# Nanobody variants against a DUF4065 domain-containing protein

The nanobody covers a patch of loops and helices on its target, a DUF4065 domain-containing protein from the TACK group. One loop presents methionine, tyrosine and isoleucine side by side. Around it lie further aromatic and aliphatic side chains, with some charged residues among them.

Target sequence: MLSSTLNPVRRAEILSSFVKFLSEAGFRFDLEDFDSRLKLQKYVFLARKFGLDLGYKFSMYIRGPYSPDLAQDYYNLPERGADILDSFDRKGFLELVRGKDGAWLEVAATILMIYEDTSDLSWAIERTSELKPWISKERIEEIVRDLDNAGLI

Starting nanobody: QVQLVETGGGLVQPGGSLRLSCTASGYTSDAIMLNWVRQAPGKGLEWLSGIDVGLGITYYVDSVKGRFTISRDNAKNTLYLQMNSLQPDDTAVYFCARLDRLRPDRGERLYWGQGTQVTVSS

This is the structural model for those sequences.
């Protein structure tokens, strides 16, 4: 479809603008920092729910949804950006992710990816708990409430 | 289905090196990612390093980057972690973990080994 067929050069330019947008919200992308790369993967994944879908394909990894094509692009970010799509709900996105740490992002993205595939919230919660035994049940429930309040589940 | 067995742990002095091995057995499945995770005494699990099976890309948390090297030998179905410049803070039980893709509508499965103890003592 149109959003999934972006020219790779244009996709990378929009990504560059999105990274700049994220720094206005307090996130500074640092290519040399694993946590920074992890967070960018999750931000791009979540932005799809708010009208910014750059067409990256995500797969489930131990640290949640991850796209190798996205990694290739952020290792070669163009200096020049492009306009972020008008469909992108910037306010809604920031309301969800502002103040959230890497653990929140990882768990939220994991829940959403499983929920998108199955349409079964109870299964998504149970599966996330099995895949992330270091995350407490209380923490998962808290994140589910955040996603529910945002209308994503 | 998949069994993972870690070996190579032990007692080492600060500055020393160890090489951990993780041999997989059982049904061959569509592995997505091979990982090393550790748990220090009284602490939670810490993911350290992973290798994307399809692309061969390796990942490291900053605390081990440059000191630890993840690799694998497909012929022996074995994952390795070469650990150099070990310090007392590296003392932990080290686990390998393997993420497999089940059938497209069945999601993913995470398999764990039993762990191997690494003790770095001055």
């Amino acid at each position: 479809m149109l959003s999934s067929t972006l020219n790779p050069v244009r996709r990378a330019e929009i990504l560059s603008s999105f990274v700049k947008f994220l720094s206005e919200a307090g996130f500074r992308f640092d290519l040399e920092d694993f946590d920074s790369r992890l967070k960018l993967q999750k931000y791009v994944f979540l932005a799809r729910k708010f009208g910014l879908d750059l067409g990256y394909k995500f797969s489930m990894y131990i640290r949640g949804p991850y796209s190798p094509d996205l990694a290739q692009d952020y290792y070669n970010l163009p200096e020049r950006g492009a306009d972020i799509l008008d469909s992108f709900d910037r306010k809604g996105f920031l309301e969800l992710v502002r103040g959230k740490d890497g653990a929140w992002l990882e768990v939220a993205a994991t829940i959403l990816m499983i929920y998108e595939d199955t349409s079964d919230l109870s299964w998504a919660i149970e599966r996330t708990s099995e895949l992330k035994p270091w995350i407490s049940k209380e923490r998962i429930e808290e994140i589910v409430r955040d996603l529910d309040n945002a209308g994503l589940i | 289905q998949v069994q993972l067995v870690e070996t190579g742990g032990g007692l080492v002095q600060p500055g020393g090196s160890l090489r951990l091995s993780c041999t997989a057995s059982g049904y061959t499945s569509d592995a997505i990612m091979l990982n090393w995770v550790r748990q220090a005494p009284g602490k939670g699990l810490e993911w350290l390093s992973g290798i994307d099976v399809g692309l061969g890309i390796t990942y490291y948390v900053d605390s081990v980057k440059g000191r630890f090297t993840i690799s694998r030998d497909n012929a022996k179905n074995t994952l390795y972690l070469q650990m150099n410049s070990l310090q007392p803070d590296d003392t932990a039980v080290y686990f390998c973990a393997r993420l497999d893709r089940l059938r497209p509508d069945r999601g993913e499965r995470l398999y764990w080994g039993q762990g191997t103890q690494v003790t770095v003592s001055s």

Every structure described here, and every gain or loss in binding, is a computational estimate and has not been measured. Residues are numbered sequentially along each chain, without an antibody numbering scheme. Each candidate is made from, and compared with, the best design up to that point, called the parent sequence.

## N35V

The mutation N35V, in the binder's CDR1, scores below the parent sequence. N35 rests against target I62, whereas the valine candidate cannot be placed on the target with confidence. Valine might seem a natural partner for isoleucine, but its branching close to the backbone may fit poorly, or the asparagine amide may support the local structure.

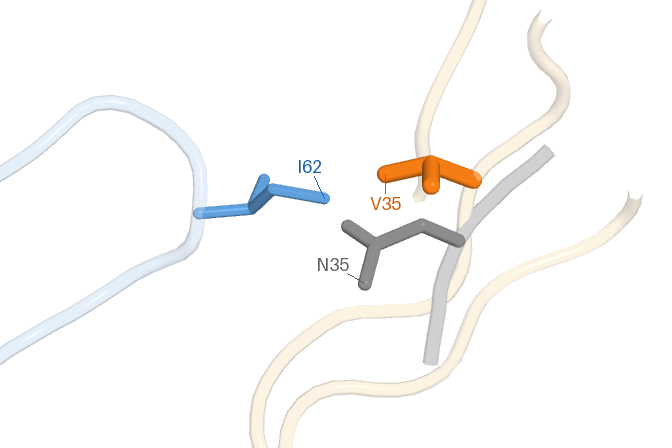
N35V beside target I62, with the old side chain in gray, the new one in orange and the target in blue. Dashes in these pictures mark polar contacts in a single prediction; some don't hold up in repeat predictions, and the text doesn't count them.

## D52N

With D52N in CDR2, predicted binding is reduced. Binder D52 both hydrogen-bonds to target Y61 and packs against it, and the asparagine version has no reliable binding mode. The two side chains are almost the same size, which suggests that the carboxylate itself matters, perhaps as the stronger hydrogen-bond acceptor.

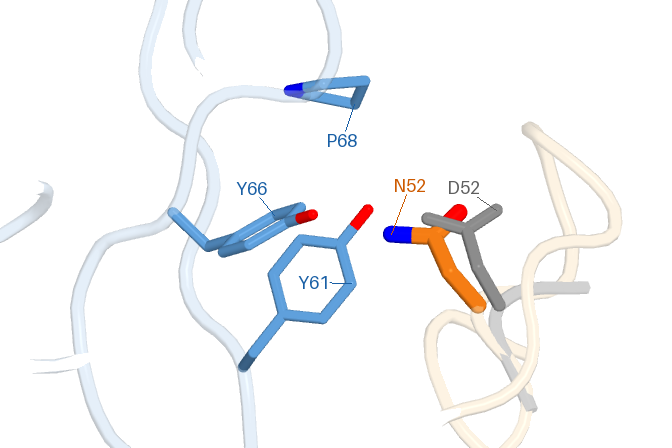
D52N overlaid on the parent's pose, with target Y61, Y66 and P68.

## E108L

E108L, in CDR3, improves predicted binding. The binder's glutamate lies against target M60 and makes a backbone hydrogen bond to target R127. Leucine preserves both interactions and also reaches target L131. A nonpolar side chain probably suits the space between methionine and leucine better than a carboxylate, which is costly to remove from water. This candidate becomes the parent sequence.

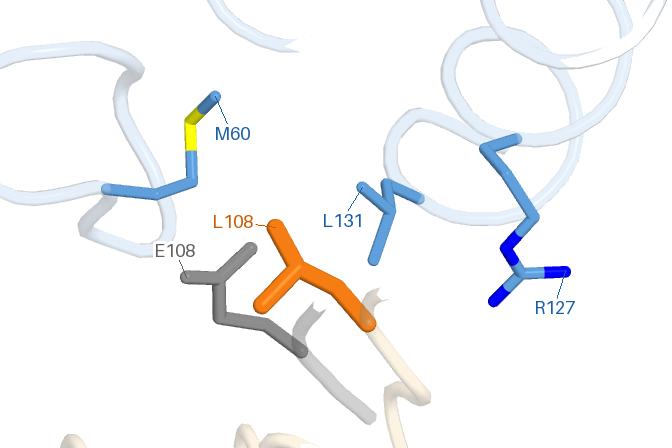
E108L with target M60, R127 and L131.

## M33W

The candidate carrying M33W in CDR1 scores below its parent. Binder M33 sits against the ring of target Y61, but with tryptophan there the placement of the nanobody becomes uncertain. Methionine can bend to follow a neighbouring surface, and a broad, rigid indole may be too much for this space.

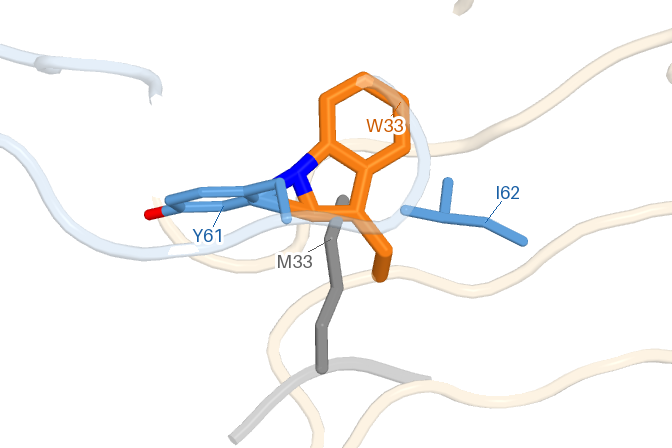
M33W with target Y61 and I62.

## I57T and L99D

Together, I57T in CDR2 and L99D in CDR3 greatly reduce predicted binding. In the parent sequence, I57 touches target P68, while L99 covers target M60 and Y61. The candidate yields no dependable model of the complex. Both mutations put polar groups where hydrocarbon meets the target, a plausible cause, although this pair alone cannot divide the blame.

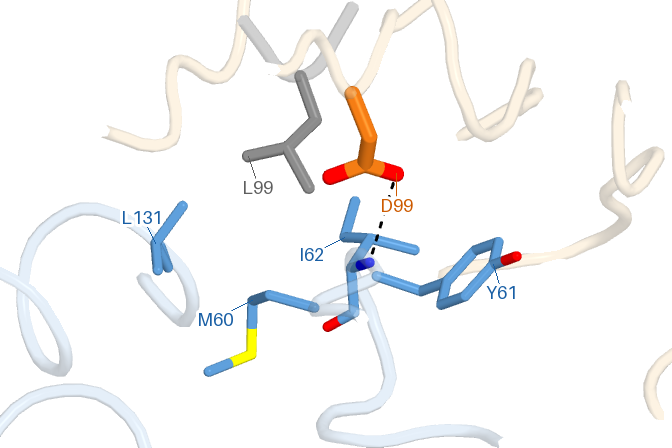
The L99D site with target M60, Y61, I62 and L131.

## R106G and L110Y

A candidate with two CDR3 mutations, R106G and L110Y, scores far below the parent sequence. Binder R106 only grazes target W123, whereas binder L110 is seated against target I62 and L131. After the changes, no convincing arrangement of the two proteins emerges. Glycine could loosen the loop, and tyrosine could crowd a site that accommodates leucine.

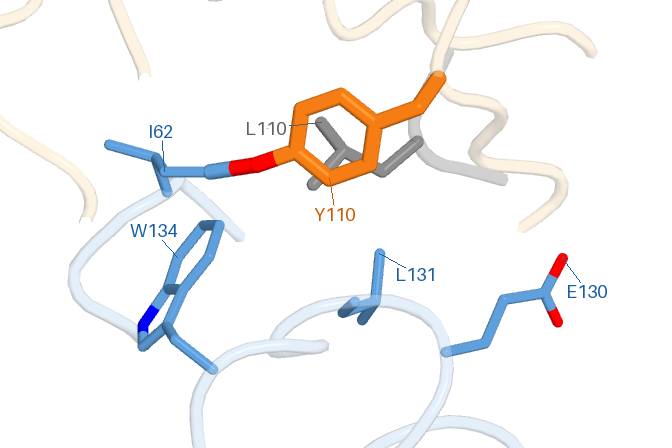
The L110Y site of the double mutant, with target I62, E130, L131 and W134.

## L110Y

When L110Y is made alone, predicted binding is again greatly reduced. The leucine's packing against target I62 and L131 gives way to an uncertain complex, even with binder R106 retained. L110Y is therefore enough to cause a large loss, probably because its longer ring and hydroxyl fit this aliphatic surface badly. The effect of R106G alone remains unknown.

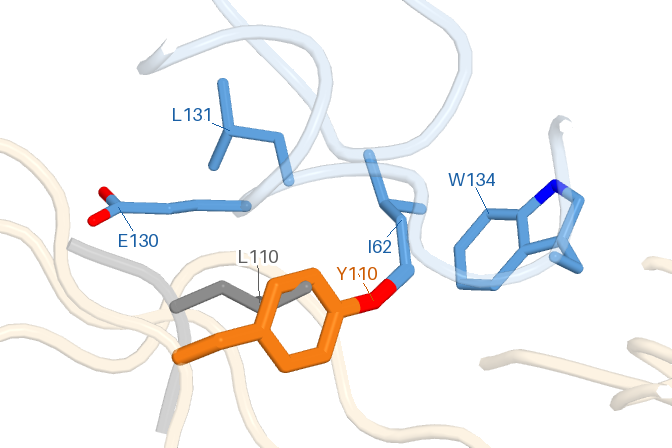
L110Y with target I62, E130, L131 and W134.

## Y59L

Y59L, in CDR2, scores far above the parent sequence. Binder Y59 hydrogen-bonds to target Y66 in the starting design, but in the current parent it simply packs against target Y61 and Y66. Leucine touches the same residues, so the contacts alone do not explain the gain. One possibility is that it removes a hydroxyl that is partly buried without a good partner. Y59L is carried forward with E108L.

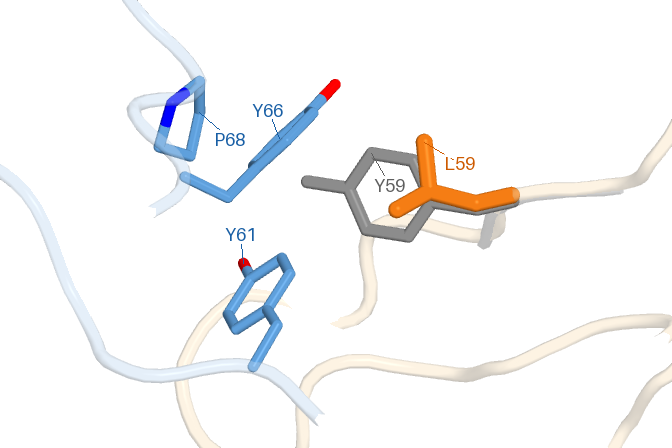
Y59L with target Y61, Y66 and P68.

## L59F and P104T

Combining L59F in CDR2 with P104T in CDR3 improves predicted binding. Like leucine, F59 lies against target Y61 and Y66, and binder I32 now regains the contact with Y61 seen in the starting design. Binder position 104 makes no consistent contact with the target as either proline or threonine.

A phenyl ring could pack well against the tyrosines while remaining nonpolar, but replacing a proline could also change how CDR3 settles. Neither mutation can take sole credit, and both enter the parent sequence.

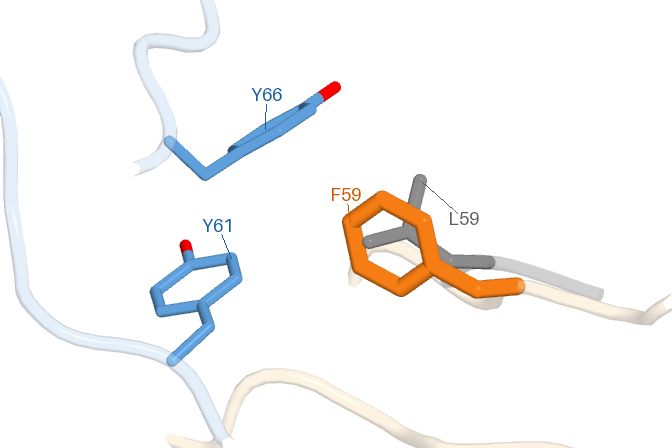
The L59F site with target Y61 and Y66.

## A97Y

Predicted binding is sharply reduced by A97Y, at the base of CDR3. The binder's alanine only just reaches target I62, and the tyrosine candidate has no trustworthy docked position. A light contact need not mean there is room to fill. The large ring may collide with the target loop or disturb the nanobody's own packing.

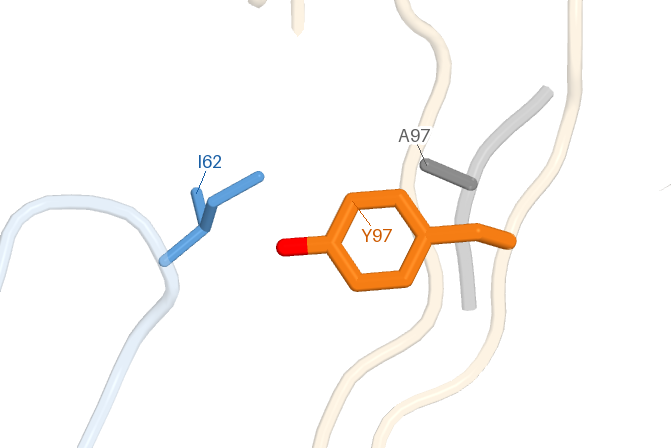
A97Y beside target I62.

## N35D and D52A

The pair N35D in CDR1 and D52A in CDR2 scores far below the parent sequence. D35 still touches target I62 and A52 still touches target Y61, but the hydrogen bond to Y61 is gone. Elsewhere, binder I57, F59 and L108 lose contact with target P68, Y61 and I114, respectively. The missing hydrogen bond and the new charge beside an isoleucine could each contribute, and their effects are not separated here.

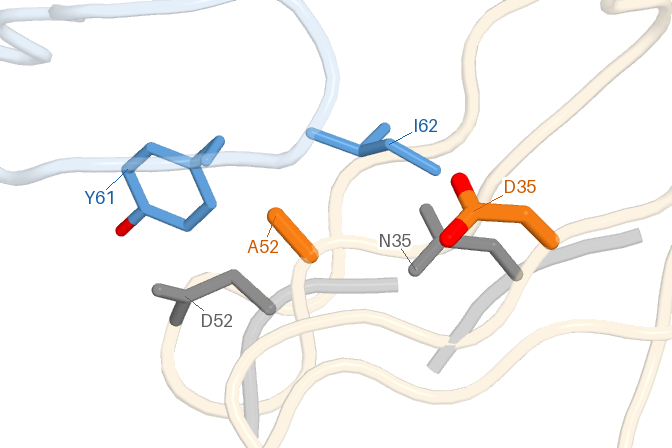
N35D and D52A with target Y61 and I62.

## D52G and L110R

With D52G in CDR2 and L110R in CDR3, predicted binding is greatly reduced. Glycine removes the side chain that hydrogen-bonds to target Y61, and arginine puts a long, charged group where leucine meets target I62 and L131. The modelled complex is too uncertain to show new contacts. Either change could be responsible, given the earlier losses at both positions.

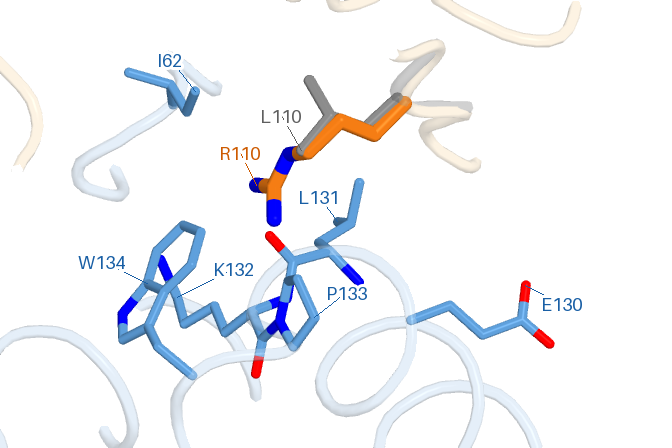
The L110R site overlaid on the parent's pose, with target I62, L131, W134 and nearby residues.

## F59Y

F59Y returns this CDR2 position to its starting residue and scores far below the parent sequence. Tyrosine still packs against target Y61 and Y66, yet binder I32, I57 and L108 come away from target Y61, P68 and I114, respectively.

Because the only chemical difference is a hydroxyl, this comparison isolates the preference for phenylalanine over tyrosine. It also agrees with the gain from Y59L: the hydroxyl appears to be unwelcome, perhaps because accommodating it alters how the nanobody sits. F59 stays.

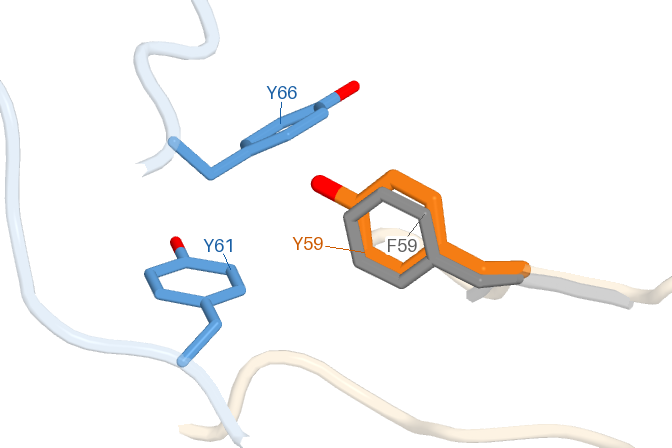
F59Y with target Y61 and Y66.

## M33G and L99V

Introducing M33G in CDR1 and L99V in CDR3 strongly reduces predicted binding. In the parent sequence both side chains lie against target Y61, and M33 also meets target I62. The smaller replacements barely reach the target, with G33 brushing I62 and V99 brushing L131.

The nanobody also shifts. Its V37 and W47 pick up target W134 and its L55 meets target Y61, while its I32, N35 and W47 lose target Y61, I62 and F34, respectively. The new contacts apparently do not compensate for the packing lost around the target loop, though the share due to each mutation is unknown.

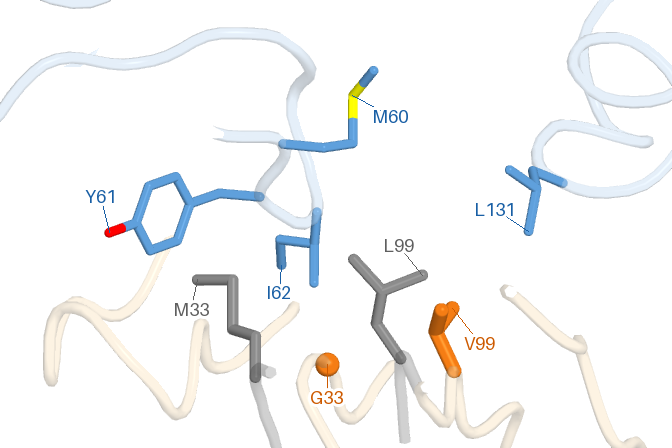
M33G and L99V with target M60, Y61, I62 and L131.

## L99D

On its own, the CDR3 mutation L99D scores far below the parent sequence. Aspartate keeps the contact with target Y61 and adds a hydrogen bond to the backbone of target I62. Binder L108 gains a contact with Y61, and binder W112 with I62. However, binder M33, D52 and I57 no longer pack against target I62, Y61 and P68, respectively.

The cost of burying a charge and rearranging its neighbours probably outweighs the added hydrogen bond. This also suggests that L99D could account for the earlier loss with I57T, although the parent differs.

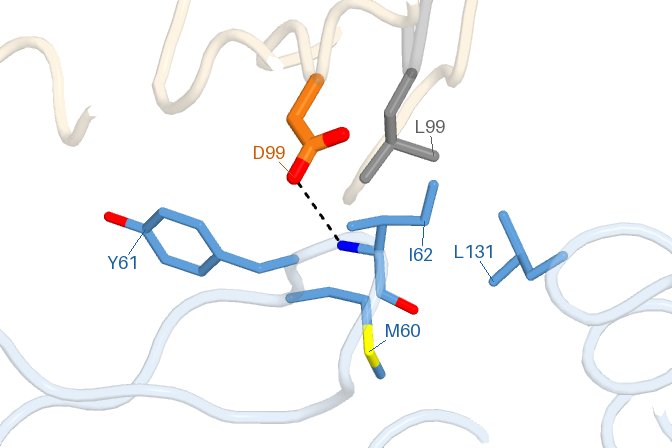
L99D with target M60, Y61, I62 and L131.

## The resulting design

The best design overall is the candidate made with L59F and P104T. It differs from the start by Y59F, P104T and E108L, scores far above it, and has a confidently predicted interface.

Final nanobody: QVQLVETGGGLVQPGGSLRLSCTASGYTSDAIMLNWVRQAPGKGLEWLSGIDVGLGITFYVDSVKGRFTISRDNAKNTLYLQMNSLQPDDTAVYFCARLDRLRTDRGLRLYWGQGTQVTVSS

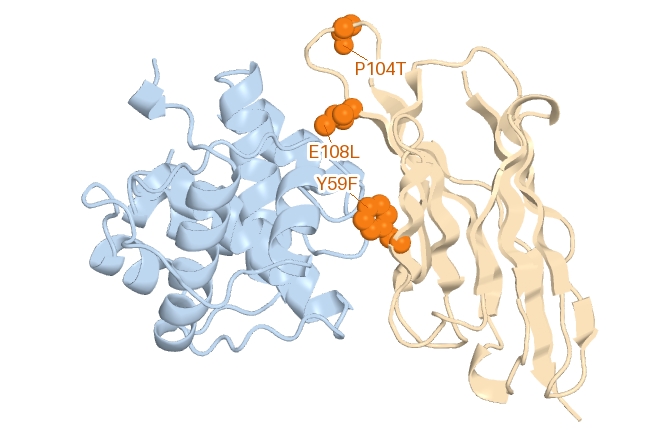
The whole final complex, with the target in pale blue, the binder in pale orange and the side chains changed by Y59F, P104T and E108L as orange spheres.

## What this target wants from a binder

The predictions favor close, mostly nonpolar packing around target Y61 and I62, supplied by binder I32, M33, F59, L99 and L110. At binder position 59, against target Y61 and Y66, both phenylalanine and leucine score far above tyrosine. The polar residues worth keeping in this region are binder D52, which hydrogen-bonds to Y61, and binder N35, beside I62.

On the adjoining surface, the predictions favor leucine at binder position 108, against target M60, I114 and L131, and at position 110, against target I62 and L131. Binder L55 and I57 cover target P68. The framework contributes too, with W47 on target F34, I62 and R63, and L45 and W112 on target W134, although these framework positions are not varied. Binder D62 and K65 remain near like charges on target D33 and R37, with untested consequences.

For predicted binding, the changes to avoid are bulky rings at binder positions 33, 97 and 110, a tyrosine hydroxyl at 59, a carboxylate at 99 or 108, loss of the carboxylate at 52, and shrinking 33 and 99 together. The modelled surface prefers nonpolar side chains matched to the available space, and an added hydrogen bond does not necessarily make up for disturbing that fit.